Scientist: The surface the binder covers is a patch of helices and adjoining loops on a helix-turn-helix transcriptional regulator from Enterobacteriaceae.

The target sequence is: MIVSDFMDEPELFALLGKKKTAVWRLRKDHGFPNPVLTYPSRYSRKAVMKWLEEGGVNRSNNLDICTIK

The starting minibinder, of 93 residues, is: SEALEALLERIEDRYQREAVRRILSRGESAESAARVQAERARRSGDLDVESPEEFRAMLIDQLEMIRASIIENPSELADRMIAFIDEVLRQLN

Folding the sequences together gives this model.
Amino acid sequence: MIVSDFMDEPELFALLGKKKTAVWRLRKDHGFPNPVLTYPSRYSRKAVMKWLEEGGVNRSNNLDICTIK
Amino acid sequence: SEALEALLERIEDRYQREAVRRILSRGESAESAARVQAERARRSGDLDVESPEEFRAMLIDQLEMIRASIIENPSELADRMIAFIDEVLRQLN
């Protein structure tokens, strides 16, 4: 139903176990989707989940996408 | 300036916002503003930037996204805010 549901930064960071700089690196180097709205920055939940399903950075070295280490 | 304050309001990160304010309002060099604010962000623990260069690259990316957003949803301040953004981008690059 809500295919354009948005994730704000706190939700995204909790999902990925990453902070702002790390997510920025994912966007620059690993094809992570850009925000679809700003002020606050919001991401398409569908685009984020698709990126994760496709293996994120790489399944062999990032299988634990929600790792908080 | 009304347009400057509107631009600053769109920058969520306080260290990026202060860097832009210092560049535009205080005439600080982009190199100096980025270095100071990157150090403050690292000291606070709020950002895990590794260097002023990384902070600078993040700021460029943020400003480009804001610029695109203004173009997609223009307001009466849009032209002036874009002019401020373009000036900061010129100094950062």
């Amino acid at each position: 139903m809500i295919v354009s549901d948005f994730m704000d930064e706190p939700e995204l960071f909790a999902l990925l176990g990453k902070k702002k700089t790390a997510v920025w690196r994912l966007r620059k180097d690993h094809g992570f989707p850009n925000p679809v709205l700003t002020y606050p920055s919001r991401y398409s939940r569908k685009a984020v989940m698709k990126w994760l399903e496709e293996g994120g950075v790489n399944r062999s070295n990032n299988l634990d996408i929600c790792t908080i280490k | 300036s009304e347009a400057l304050e509107a631009l600053l309001e769109r920058i969520e990160d306080r260290y990026q916002r202060e860097a832009v304010r210092r560049i535009l309002s205080r005439g600080e060099s982009a190199e100096s503003a980025a270095r100071v604010q990157a150090e403050r962000a690292r000291r606070s623990g709020d950002l895990d930037v590794e260097s002023p260069e990384e902070f600078r690259a993040m700021l460029i990316d943020q400003l480009e996204m804001i610029r695109a957003s203004i173009i997609e949803n223009p307001s009466e301040l849009a032209d002036r805010m874009i002019a401020f953004i373009d000036e900061v981008l010129r100094q950062l690059n």

Colleague: All structures and changes in binding here are predictions, not measurements. Each variant carries substitutions in the binder and is compared with the parent sequence, the best design so far.

Scientist: The starting design has no reliable pose, so its contacts are unknown. Summarise the binding consequence of E12V/G45Q/M58I, in two loops and helix 4.

Colleague: Reduced binding is predicted. There is still no dependable pose to explain why.

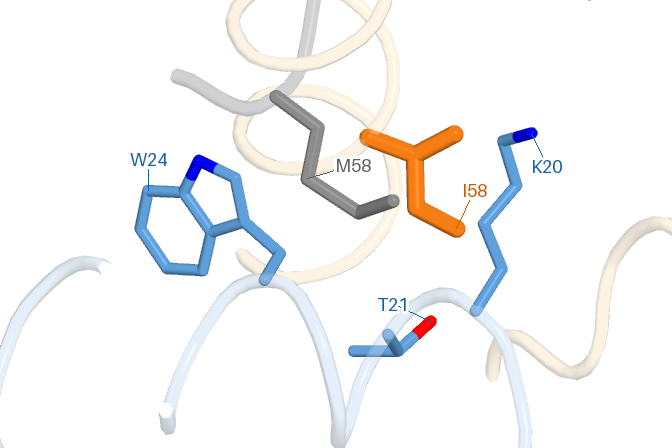
M58I near target K20, T21 and W24, with the old side chain gray, the new one orange and target residues blue. Only one of the repeated predictions is pictured each time, with dashes for its possible hydrogen bonds; the discussion ignores those that don't recur across predictions.

Scientist: Is binding diminished by L77E, in helix 5?

Colleague: No, it is predicted to be about the same, with the pose still uncertain.

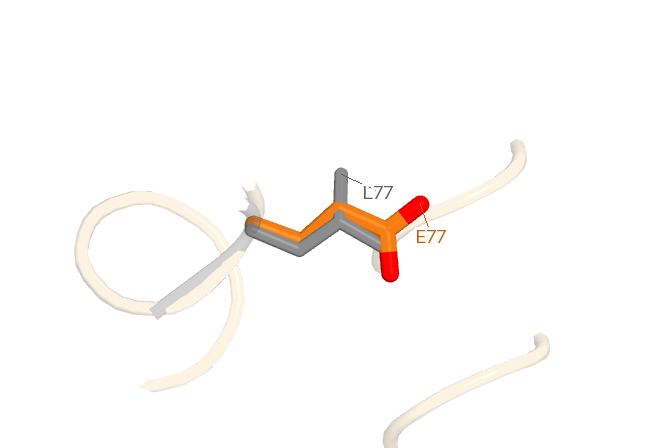
L77E, with the old binder laid onto the new pose and no target residue close enough to draw.

Scientist: Say whether S25E, in helix 2, hurts or helps.

Colleague: Neither, in the prediction. This added charge also leaves the placement unresolved.

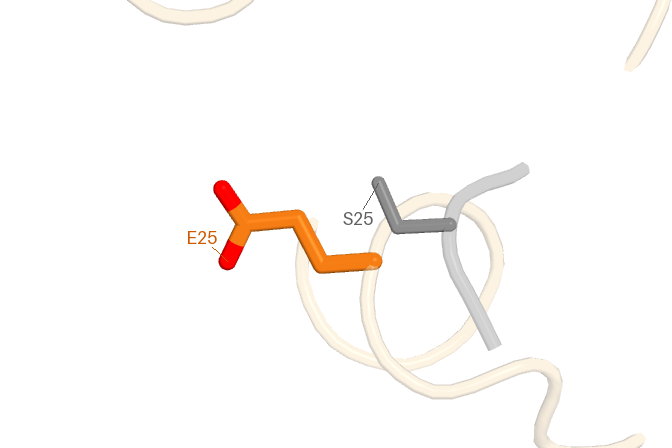
S25E, with no target residue close enough to draw.

Scientist: What happens with G45D/V49L/M58T, at two loop positions and in helix 4?

Colleague: Predicted binding stays roughly put. No clear pose emerges, and the start remains the parent sequence.

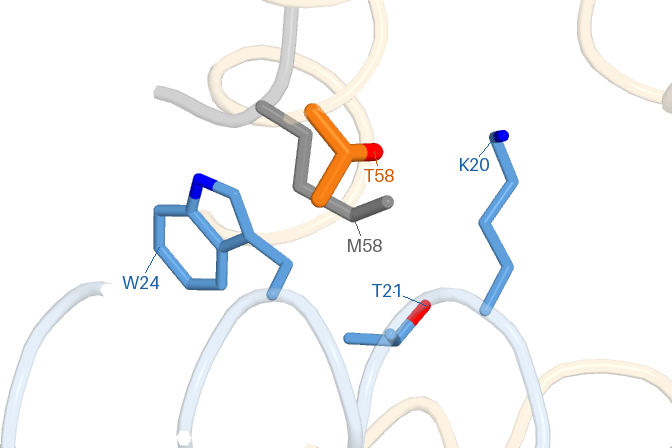
M58T near target K20, T21 and W24.

Scientist: What would you expect from D48E/I66Q, in a loop and helix 4?

Colleague: Stronger predicted binding, so both are kept. A pose emerges: E48 rests against target T21 and its backbone hydrogen-bonds to target R25, while Q66 grazes target T38 and Y39. Glutamate's extra reach may help seat the loop.

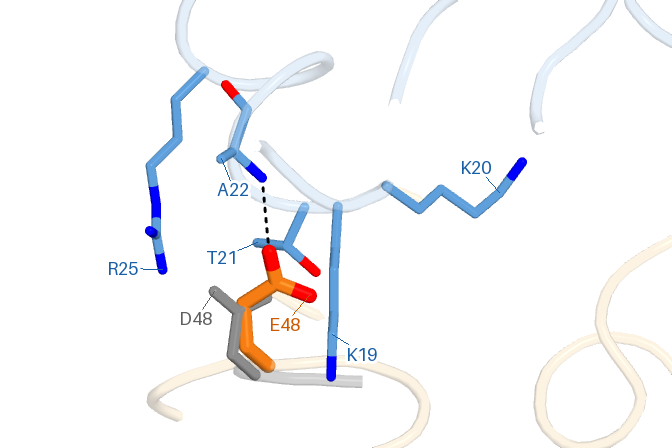
D48E near target K19, K20, T21, A22 and R25.

Scientist: Summarise D46E/Q66I. Loop residue D46 has no lasting contact, and Q66 has only those glancing ones.

Colleague: Essentially unaltered binding is predicted, and neither is kept. I66 makes no stable contact, and binder S69 stops packing against target T38. This suggests that D48E supplies the earlier gain.

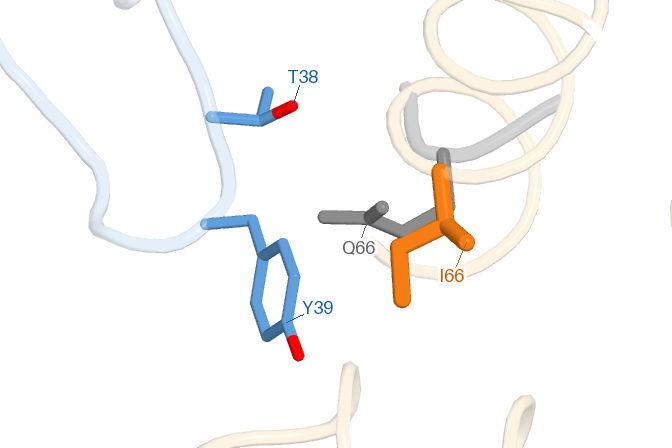
Q66I near target T38 and Y39.

Scientist: Is binding diminished in E50Q/D61M? Loop residue E50 forms a salt bridge with target R25. D61, in helix 4, lies against target W24 and pairs with target R27 and K28.

Colleague: Yes, greatly, in the prediction. The pose becomes unreliable, plausibly because neutral side chains cannot replace those salt bridges.

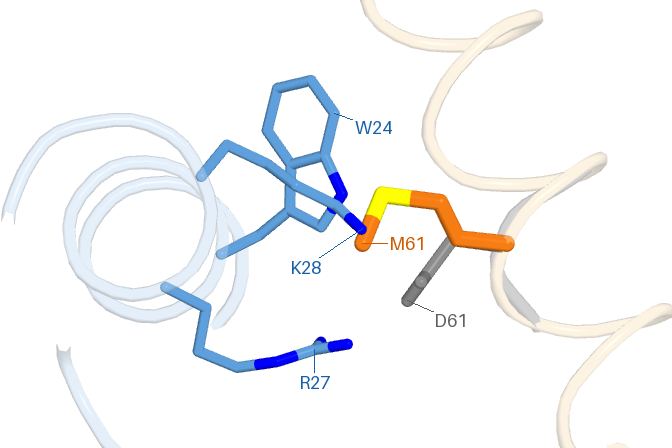
D61M laid onto the earlier pose, near target W24, R27 and K28.

Scientist: Does E48Q/E50Q/D61F hurt or help? It changes the same acids, plus the glutamate against target T21.

Colleague: It hurts predicted binding badly. Again the pose is uncertain, consistent with this basic surface needing acidic partners, though no single substitution can be blamed.

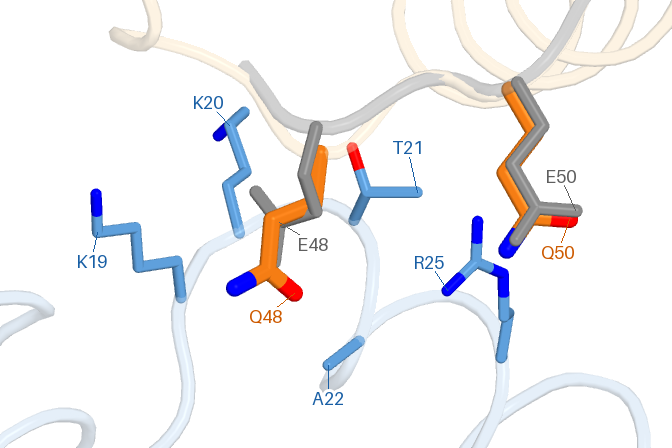
E48Q and E50Q laid onto the earlier pose, near target K19, K20, T21, A22 and R25.

Scientist: What happens with A6E/Q62E? A6, in helix 1, has no regular partner, and Q62, in helix 4, brushes target K20.

Colleague: Predicted binding goes up, and both join the parent sequence. E6 skims target Y39, E62 still only brushes target K20, and binder L47 gains a backbone hydrogen bond to target T21. General charge attraction may contribute more than these light touches.

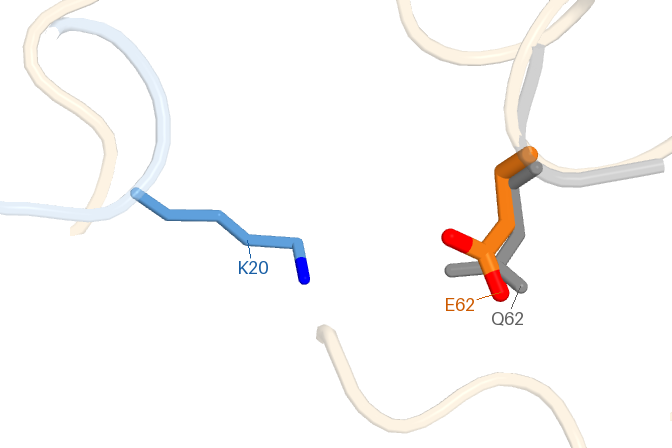
Q62E near target K20.

Scientist: What would you expect from S69G? This helix 4 serine sits against target T38 and hydrogen-bonds to it.

Colleague: I expect stronger binding, and it is carried forward. G69 hardly reaches target T38. The contacts do not explain the gain, especially as glycine usually destabilises helices.

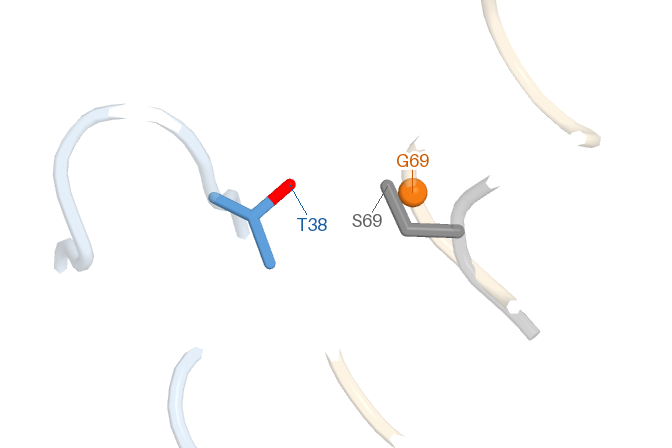
S69G near target T38.

Scientist: Summarise E48D/E62T. E48 now lies against target K19 and T21, keeping its backbone bond, and E62 forms a salt bridge with target K20.

Colleague: Sharply reduced binding is predicted. D48 hydrogen-bonds to target T21 and R25 but loses the packing, and T62 has no steady partner. Both the shorter reach and the lost bridge may matter.

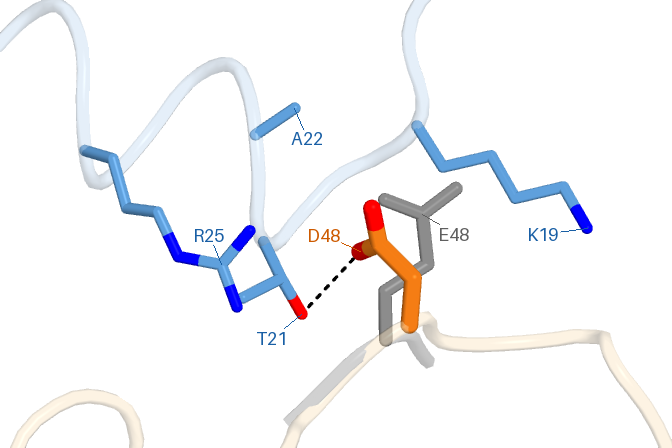
E48D near target K19, T21, A22 and R25.

Scientist: Is binding diminished in E12S/E31D/V49P? Loop residue E12 meets target P40 and hydrogen-bonds to target S41, close to the like-charged target E9. E31, in helix 3, has no lasting contact, and V49 grazes target T21 and R25.

Colleague: Yes, a large drop is predicted. S12 only skims target E9 and K20, P49 grazes target T21, and D31 stays clear. Binder E9 also loses target Y39. E12's contacts may be worth more than relief from repulsion.

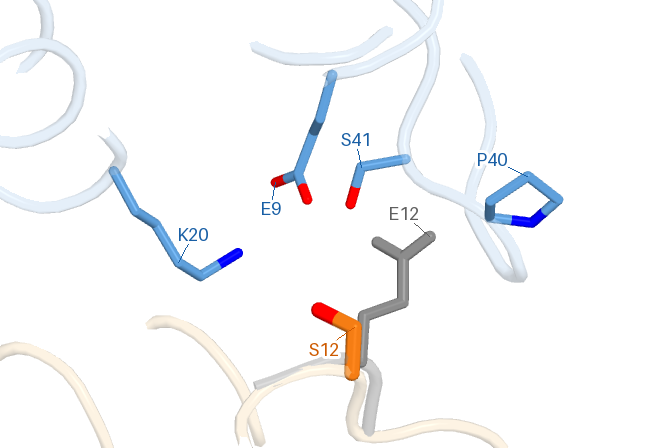
E12S near target E9, K20, P40 and S41.

Scientist: Say whether E12S/E50L/Q91L hurts or helps. E12 has those same contacts, E50 pairs with target R25, and Q91, in helix 5, has no stable partner.

Colleague: It hurts predicted binding severely. S12 again loses its hold, L50 brushes target T21 and R25, and L91 stays clear. Binder V49 gains a backbone bond to target R25, but binder E9 loses target Y39 and binder G45 its bond to target K19. E12S, shared by both variants, is the likely suspect.

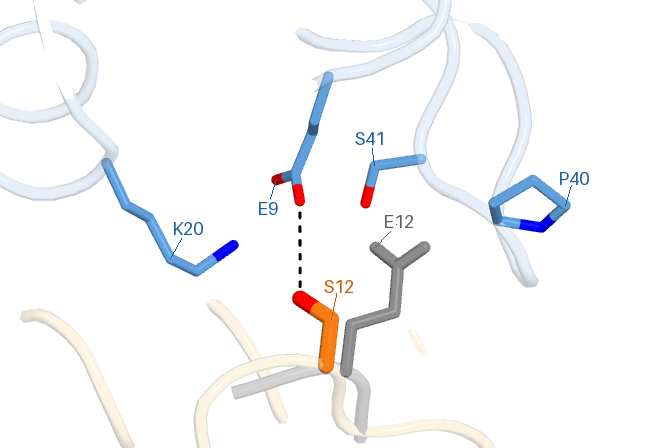
E12S beside target E9, K20, P40 and S41.

Scientist: What happens with R10Y/D46N/E48D? R10, in helix 1, leans on target Y39, D46 grazes target K19, and E48 lies against target K19 and T21.

Colleague: Predicted binding goes far down. Y10 reaches target Y39 and P40, N46 changes little, D48 bridges to target R25, and binder M65 gains target T38. However, binder positions 9, 12 and 48 lose packing, and binder E62 nears target E9. Those costs apparently outweigh the additions.

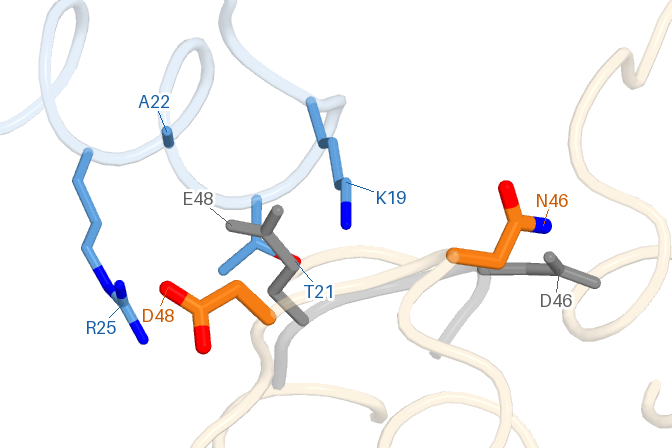
E48D and D46N near target K19, T21, A22 and R25.

Scientist: What would you expect from V49P/E50L/A57L? V49 skims target T21 and R25, E50 pairs with that arginine, and A57, in helix 4, rests on target W24.

Colleague: Stronger binding is predicted, and this becomes the parent sequence. P49's backbone bonds to target R25 in place of E48's, L50 sits on target T21, and L57 on target W24. E48 gains hydrogen bonds to the target backbone at K19 and T21. Proline may stiffen the loop while the leucines bury more surface. V49P and E50L each also occur in a losing variant, so context seems to matter.

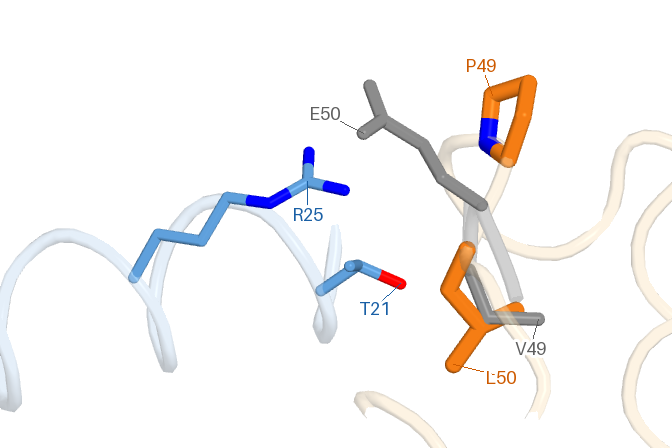
V49P and E50L near target T21 and R25.

Scientist: Summarise E48D/P49V/E53D. E48 hydrogen-bonds to the backbone of target K19, T21 and A22, P49 bonds to target R25, and E53, in helix 4, has no lasting contact.

Colleague: Greatly reduced binding is predicted. D48 keeps only packing against target T21, V49 retains the backbone bond, and D53 stays clear. Aspartate is probably too short to reach the target's backbone amides.

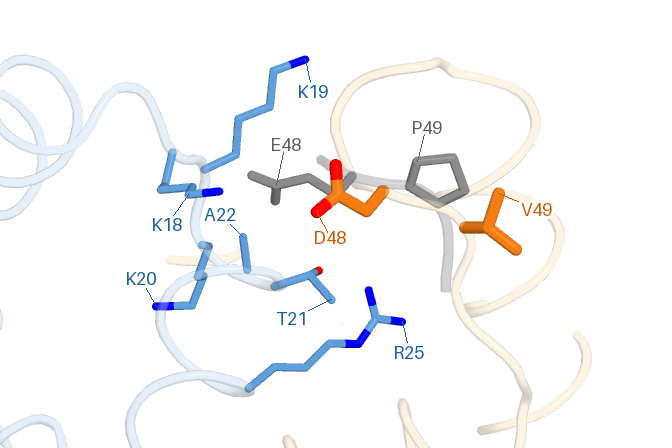
E48D and P49V near target K18, K19, K20, T21, A22 and R25.

Scientist: Is binding diminished in E9H/E48G/M65V? Binder E9, in helix 1, rests on target Y39, E48 holds that backbone, and M65, in helix 4, lies against target R27 and P35.

Colleague: Yes, heavily, in the prediction. H9 keeps target Y39, V65 shifts to target T38, and G48 scarcely meets target K19 and T21. Binder E12 also loses its bonds to target S41. Removing the side chain at 48 plausibly unmoors the loop.

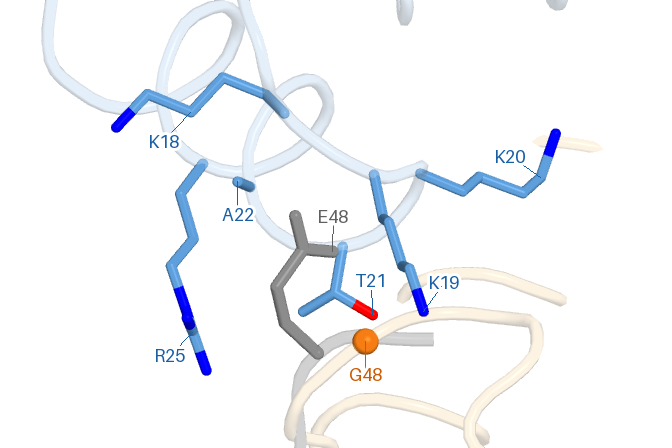
E48G near target K18, K19, K20, T21, A22 and R25.

Scientist: Which design is best overall?

Colleague: The one carrying A6E/D48E/V49P/E50L/A57L/Q62E/I66Q/S69G. It has a confidently modelled interface and is predicted to bind far better than the start.

Its sequence is: SEALEELLERIEDRYQREAVRRILSRGESAESAARVQAERARRSGDLEPLSPEEFRLMLIDELEMQRAGIIENPSELADRMIAFIDEVLRQLN

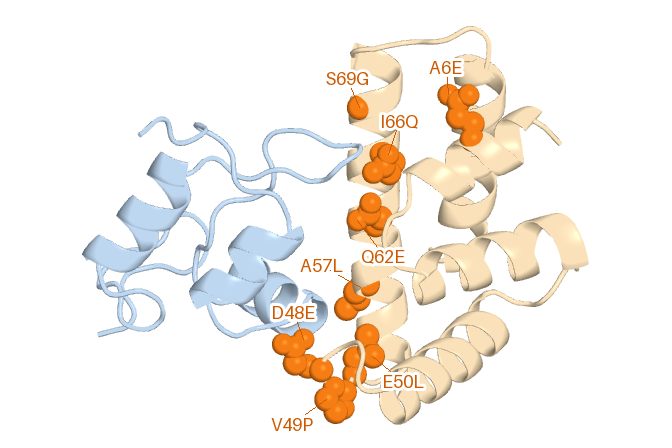
The whole final complex, with the target pale blue, the binder pale orange and side chains that differ from the start as orange spheres.

Scientist: What does this target want from a binder?

Colleague: The predictions favor glutamate at 48, long enough to reach the target backbone at K19, T21 and A22. They favor acids along helix 4, where E54 pairs with target R25, D61 with target R27 and K28, and E62 with target K20. Nonpolar L50, L57 and M58 cover target T21 and W24, and M65 meets target R27 and P35. Binder E9, R10 and E12 hold the target loop from T38 to S41, and glycine is preferred to serine at binder position 69.

They argue against shortening E48, trimming E12 to serine, or neutralising E50 and D61 together. Most of these lessons come from combined substitutions, so each position's share remains an inference.